The target is a CBS domain-containing protein.

Target sequence: MNAKEKVIKVNEVMTPEVKTIDGLATVAEAIQSMKEKKYGALIVDRRDEHDEYGFITVQGIARHVIENNLSPERVHVYEVMNKPVLSVRPDMNIRYAIRLLEQIDHGRALVIKDGKAVGIVTMYDMVIHYMDSNA

Starting minibinder sequence: SDEKILKALRKSLKKFLKDIIKFLEKKLKSDPKNPKKIKDIIKIAKKALKFVDDMNPKQIKFVVTTFKLLLQ

Folding the sequences together gives this model.
Amino acid sequence: MNAKEKVIKVNEVMTPEVKTIDGLATVAEAIQSMKEKKYGALIVDRRDEHDEYGFITVQGIARHVIENNLSPERVHVYEVMNKPVLSVRPDMNIRYAIRLLEQIDHGRALVIKDGKAVGIVTMYDMVIHYMDSNA
Amino acid sequence: SDEKILKALRKSLKKFLKDIIKFLEKKLKSDPKNPKKIKDIIKIAKKALKFVDDMNPKQIKFVVTTFKLLLQ
């Protein structure tokens, strides 16, 4: 009766732009970038193909730098970042991407194709599209 | 002079941090849905207050910017 399935892929609902910051940048530069984008987090670029993407958040910076009275011009992004970033494939069915993010209690994932970041997907956007397709 | 300006910036930052703490403590009483994050921000603000008199203008700007981002 309900054998008709609509498969929605991650790449159909993702934001297809990923801006990164270098791990050797300072946390002062990271905060300035976050201010300009009005975003509280950035993806940290890999050093090479054998490395993993990282992420850095305003809360992580505040905890590491402000709480310990460190100089934001002398602390580098790599010292504060978390690595690896949760990632999903662009061709993944969002049903499973939603399940994965819910299981880990994450609000977003990096979308990686052939080892390169190609987008960011959020729980909110996936759930909204999933609900619309099944209404 | 520069020293008088720095003292004014430090005083302004202390007020800014105290206002944030007061606001967030009130929010904890009325909205428990995100208490862990709110408590963490309060903790960081209280520790920042202890260091204000050691901060230079670049650190003061960094702290203000960081808290504005945290509170978005």

All structures and changes in binding described here are computed predictions, not laboratory measurements.

What happens when the binder's glutamine 59 changes to tryptophan and its leucine 70 to aspartate?

Result: The modelled interaction gets much weaker, with no reliable placement of the binder. Binder Gln59 only grazed the target, but binder Leu70 rested against target Val58 and Gln59. Burying a charge there is probably costly, though the bulky tryptophan may contribute.

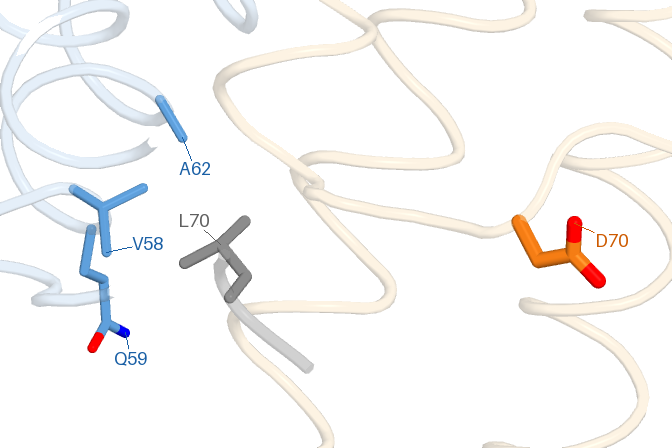
Leucine 70 to aspartate, overlaid on the earlier pose, with the old side chain gray, the new one orange, and target Val58, Gln59 and Ala62 blue. These views use one predicted model apiece and draw its polar contacts as dashes; the text follows the consensus of the predictions, so the two can differ.

How does the starting design respond to changing lysine 37 to proline and phenylalanine 62 to glycine?

Result: The predicted loss is large, and the complex becomes uncertain. Binder Phe62 covered a hydrophobic patch that includes target Ile31, Val65, Ile66 and Pro72. Glycine has no side chain to replace it, and both new residues tend to destabilize helices.

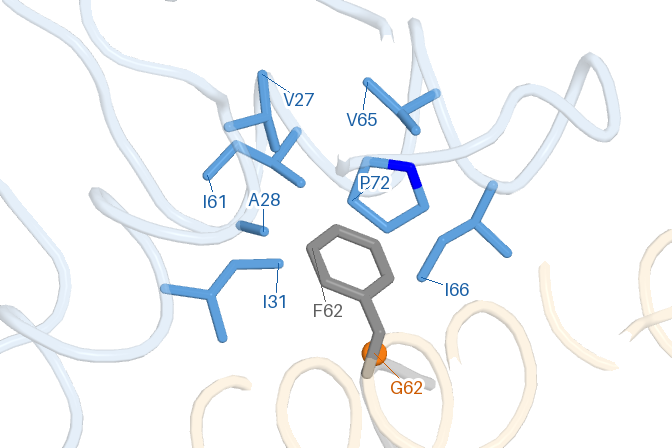
Phenylalanine 62 to glycine, among target residues including Ile31, Val65, Ile66 and Pro72.

What about aspartate 40 to serine, together with threonine 65 to aspartate?

Result: The calculation favors this mutant, which becomes the working design. Binder Asp65 forms a salt bridge with target Lys35, where threonine only packed, and binder Lys61 gains a hydrogen bond to target Gln32. These may outweigh losing Asp40's hydrogen bond to target Gln59 and salt bridge with target Arg63.

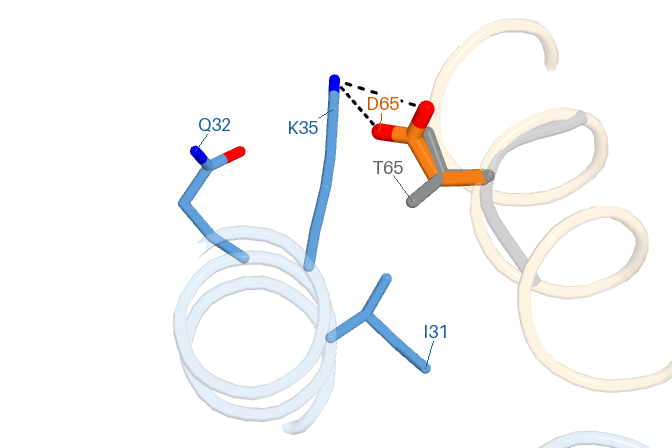
Threonine 65 to aspartate, beside target Ile31, Gln32 and Lys35.

What follows from changing lysine 43 to alanine and threonine 66 to leucine?

Result: Binding is predicted to weaken, so neither is kept. Alanine removes a salt bridge with target Glu67. Leucine newly reaches target Val58 and Ile61, but binder Phe62, Val63 and Phe67 all lose contact with target Ile66, suggesting that it crowds its neighbors.

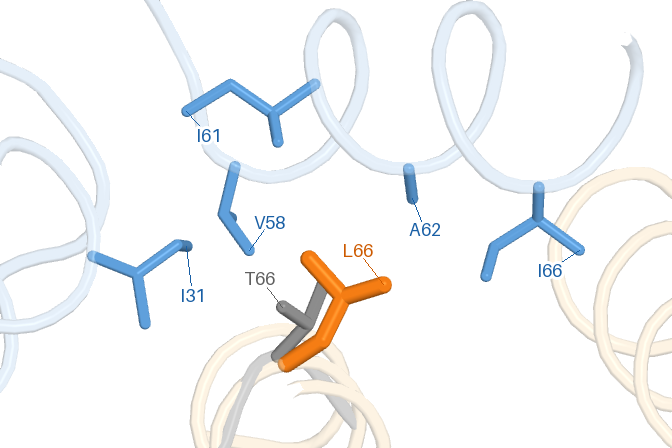
Threonine 66 to leucine, facing target Ile31, Val58, Ile61, Ala62 and Ile66.

How does a mutant with phenylalanine 62 to lysine and valine 63 to glutamine fare?

Result: It is strongly disfavored by the calculation, which finds no dependable arrangement for the pair. Both original residues lay against target Ile66. Charged and polar replacements probably shed water at this greasy surface without finding partners to compensate.

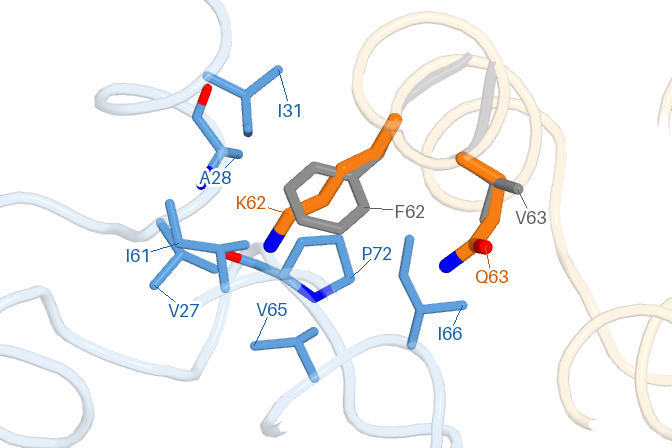
Phenylalanine 62 to lysine and valine 63 to glutamine, overlaid on the earlier pose near target Ile31, Val65 and Ile66.

What is the effect of lysine 47 to asparagine plus leucine 69 to methionine?

Result: A large predicted loss, with the binder's position left in doubt. Binder Lys47 leaned on target Glu67, and binder Leu69 on target Ile31, Met34 and Val58. Shortening the side chain that reaches the glutamate could matter, as could trading leucine's branched shape for a flexible chain.

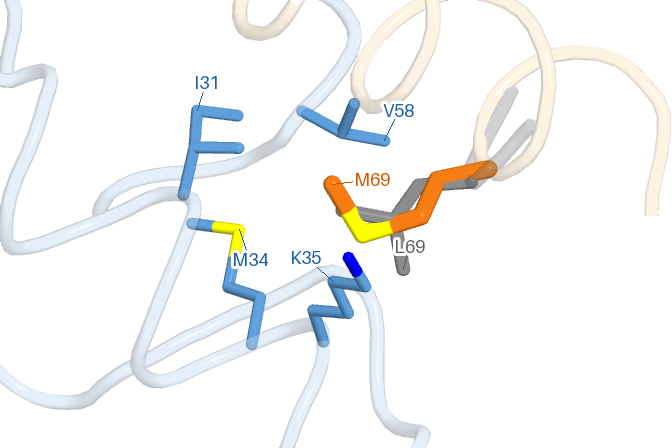
Leucine 69 to methionine, with target Ile31, Met34, Lys35 and Val58.

Where do methionine 55 to arginine and valine 63 to alanine lead?

Result: The modelled interaction is far weaker, and no trustworthy complex emerges. Alanine shortens a side chain that touched target Ile66. Binder Met55 sits in a loop without lasting target contact, so any effect of arginine there may be indirect.

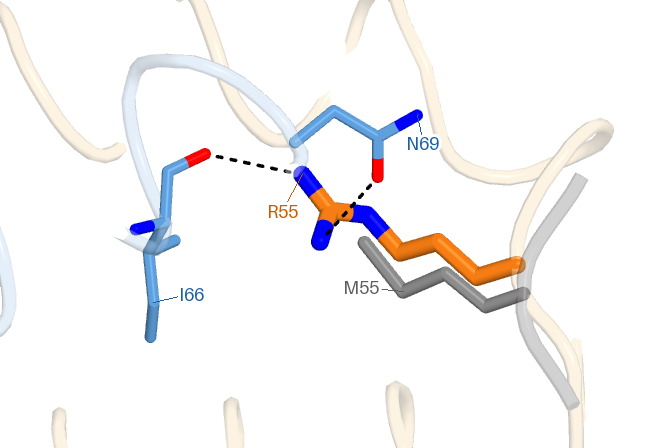
Methionine 55 to arginine, shown with target Ile66 and Asn69.

What if lysine 58 changes to alanine and threonine 66 to valine?

Result: This pair is predicted to strengthen binding and joins the working design. Valine resembles threonine in size but replaces its hydroxyl with a methyl, plausibly suiting the nonpolar surroundings. It keeps target Ile31, Ala62 and Ile66 and adds Val58, although binder Phe67 leaves target Ile66. Binder position 58 only brushes target Glu73 either way.

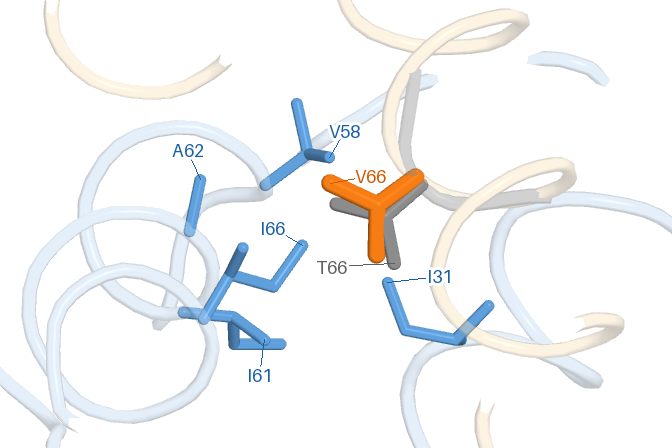
Threonine 66 to valine, facing target Ile31, Val58, Ile61, Ala62 and Ile66.

How do valine 66 to isoleucine and glutamine 72 to methionine compare with that design?

Result: They bring a predicted loss and are set aside. Like leucine earlier, isoleucine reaches target Ile61 while binder Phe62 loses target Ile66, again hinting at crowding. At the binder's tail, methionine lies against target Lys38 and Tyr39 but gives up glutamine's hydrogen bond to the Lys38 backbone.

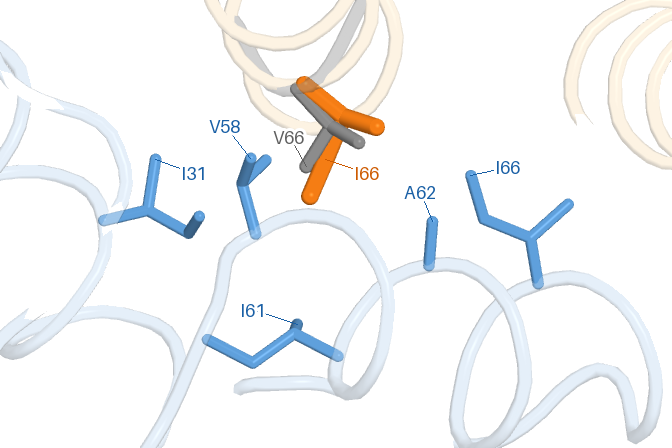
Valine 66 to isoleucine, with target Ile31, Val58, Ile61, Ala62 and Ile66.

What comes of aspartate 65 to glutamate alongside leucine 70 to phenylalanine?

Result: The calculation disfavors the mutant. Glutamate preserves the salt bridge with target Lys35. Phenylalanine extends to target Ala62, but binder Val66 loses that same contact and binder Ile44 loses target Arg63. The ring may be displacing its neighbors, though the two substitutions cannot be separated.

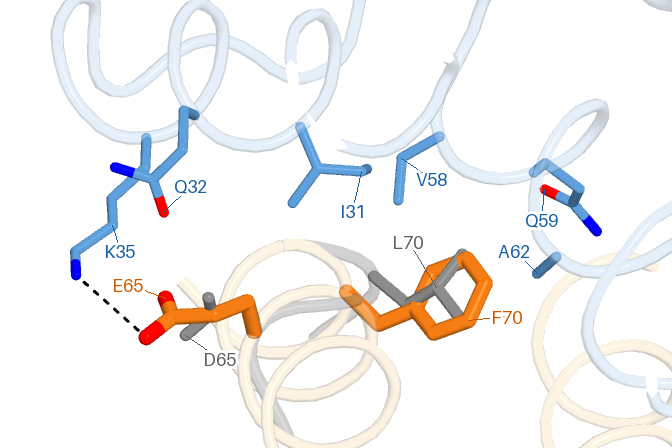
Leucine 70 to phenylalanine and aspartate 65 to glutamate, near target Lys35, Val58, Gln59 and Ala62.

And isoleucine 44 to alanine, paired with leucine 70 to asparagine?

Result: Predicted binding falls sharply, leaving no credible docked structure. Ile44, on the binder's second helix, spanned target Ala62, Arg63, Ile66 and Glu67, while binder Leu70 covered target Val58 and Gln59. Shrinking one and making the other polar likely strips packing from both ends of that target helix.

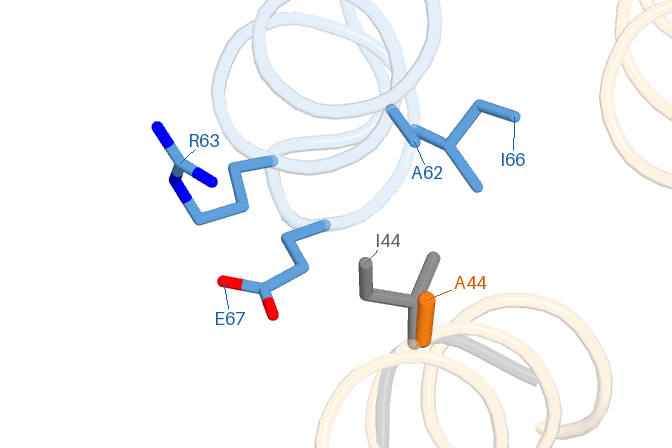
Isoleucine 44 to alanine, overlaid on the earlier pose beside target Ala62, Arg63, Ile66 and Glu67.

What do aspartate 2 to alanine and phenylalanine 62 to methionine do?

Result: The modelled interaction gets stronger, and both are carried forward. Binder position 2 has no regular target contact. Methionine covers less than the ring did but retains target Ile31, Val65, Ile66 and Pro72. Its flexibility may let the helix settle differently: binder Gln59 gains hydrogen bonds to target Asn69 and binder Ala58 meets target Glu73, although binder Ile44 and Leu69 lose some packing.

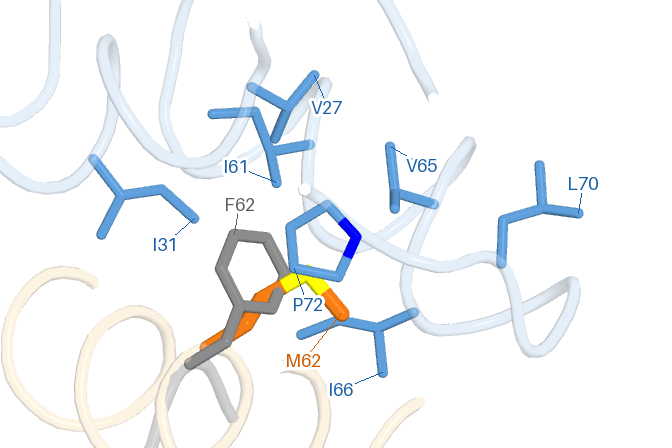
Phenylalanine 62 to methionine, among target residues including Ile31, Val65, Ile66 and Pro72.

How does the working design respond to lysine 61 to valine and valine 66 to alanine?

Result: The predicted loss is large, and the binder no longer has a well-defined place on the target. Replacing binder Lys61 removes a positive charge close to target Lys35, which might seem helpful. But alanine is probably too small to fill the space binder Val66 occupied among target Ile31, Val58, Ala62 and Ile66. Valine's low helix propensity at position 61 may add to the cost.

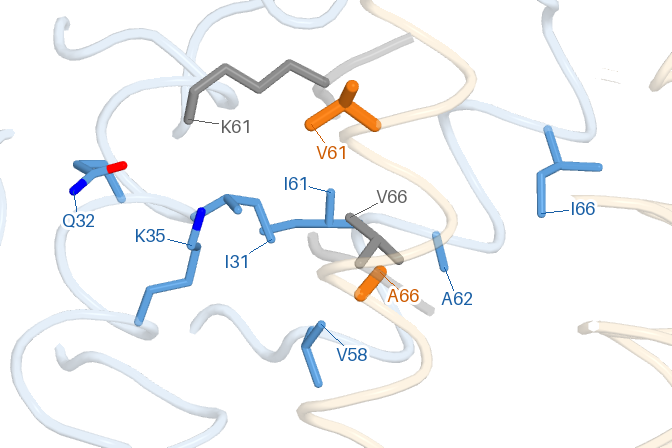
Valine 66 to alanine and lysine 61 to valine, near target Ile31, Lys35, Val58, Ala62 and Ile66.

What happens with phenylalanine 51 to valine and methionine 62 back to phenylalanine?

Result: Binding is predicted to weaken, so Met62 stays. The ring recovers its wider footprint, but the links from binder Gln59 to target Asn69 and from binder Ala58 to target Glu73 disappear, supporting the idea that methionine permits them. Binder Val51 still touches target Asn69, though its smaller size could also contribute.

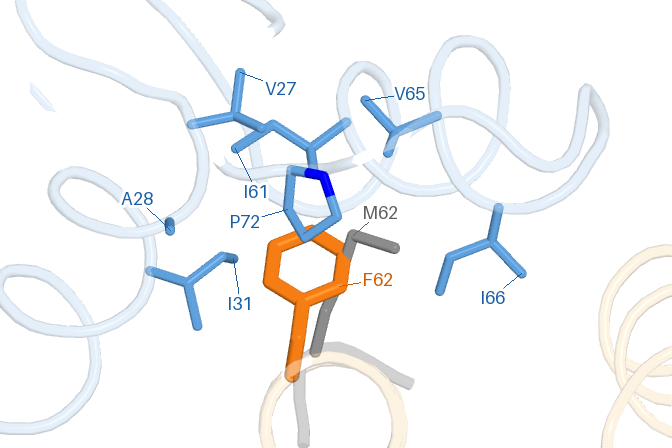
Methionine 62 to phenylalanine, among target residues including Val27, Ile31, Val65, Ile66 and Pro72.

What about leucine 9 to glutamine, combined with lysine 37 to arginine?

Result: There is a predicted gain, and both substitutions enter the working design. Position 9, on the binder's first helix, makes no lasting contact with the target before or after. Binder Arg37 just grazes target Gln59, where lysine had no consistent partner. These contacts do not explain the gain.

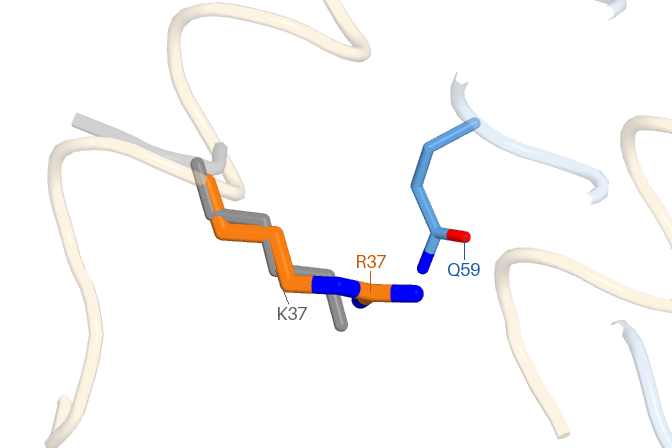
Lysine 37 to arginine, beside target Gln59.

What if arginine 37 changes to tyrosine and lysine 47 to histidine?

Result: Predicted binding is essentially unchanged, and the working design stays as it is. Tyrosine rests on target Gln59 and hydrogen bonds to it. Histidine keeps lysine's contact with target Glu67 and adds hydrogen bonds to that residue's backbone and to target Asn69. Meanwhile binder Gln59 loses a hydrogen bond to the same asparagine, so the new bonds may largely replace existing ones, including those to water.

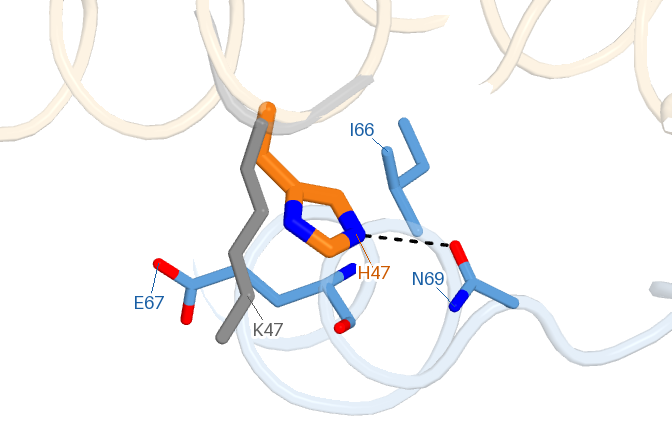
Lysine 47 to histidine, with target Ile66, Glu67 and Asn69.

How does a mutant with arginine 37 to glutamate and alanine 48 to threonine fare?

Result: The modelled interaction holds about level, and neither substitution is kept. Glutamate skims target Gln59 much as arginine did, suggesting that charge matters little here. Threonine makes fuller contact with target Ile66 than alanine did, but binder Ile44 loses its hold on that residue, perhaps an even trade.

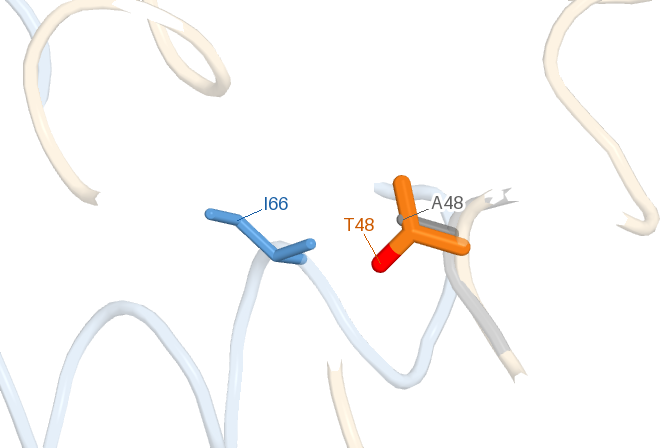
Alanine 48 to threonine, beside target Ile66.

The best design overall carries aspartate 2 to alanine, leucine 9 to glutamine, lysine 37 to arginine, aspartate 40 to serine, lysine 58 to alanine, phenylalanine 62 to methionine, threonine 65 to aspartate and threonine 66 to valine. Its modelled interaction is far stronger than the starting design's, and its interface is predicted with confidence.

Final minibinder sequence: SAEKILKAQRKSLKKFLKDIIKFLEKKLKSDPKNPKRIKSIIKIAKKALKFVDDMNPAQIKMVVDVFKLLLQ

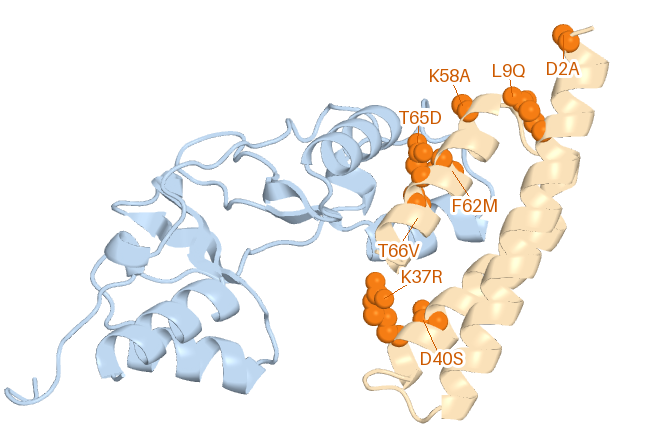
The whole final complex, with the target pale blue, the binder pale orange, and side chains that differ from the start as orange spheres.

Against this target, the predictions favor a binder whose third helix lays closely fitted nonpolar side chains on the patch around target Ile31, Val58, Ala62 and Ile66. Binder position 62 does best with methionine, with phenylalanine workable. Position 66 appears to want valine's size, since mutants with alanine, leucine or isoleucine there are all disfavored. Binder Val63, Leu69 and Leu70 complete this face, supported by Ile44, Lys47 and Phe51 from the second helix.

Around the rim, the favored design pairs binder Asp65 with target Lys35, binder Gln59 with the target loop at Asn69, and binder Gln72 with the backbone of target Lys38. Every mutant changes two residues, so these individual preferences remain inferences. Taken together, the predictions argue against putting charged or polar groups into the nonpolar face, hollowing it out with alanine or glycine, crowding it with larger side chains, or assuming that more contacts mean stronger binding.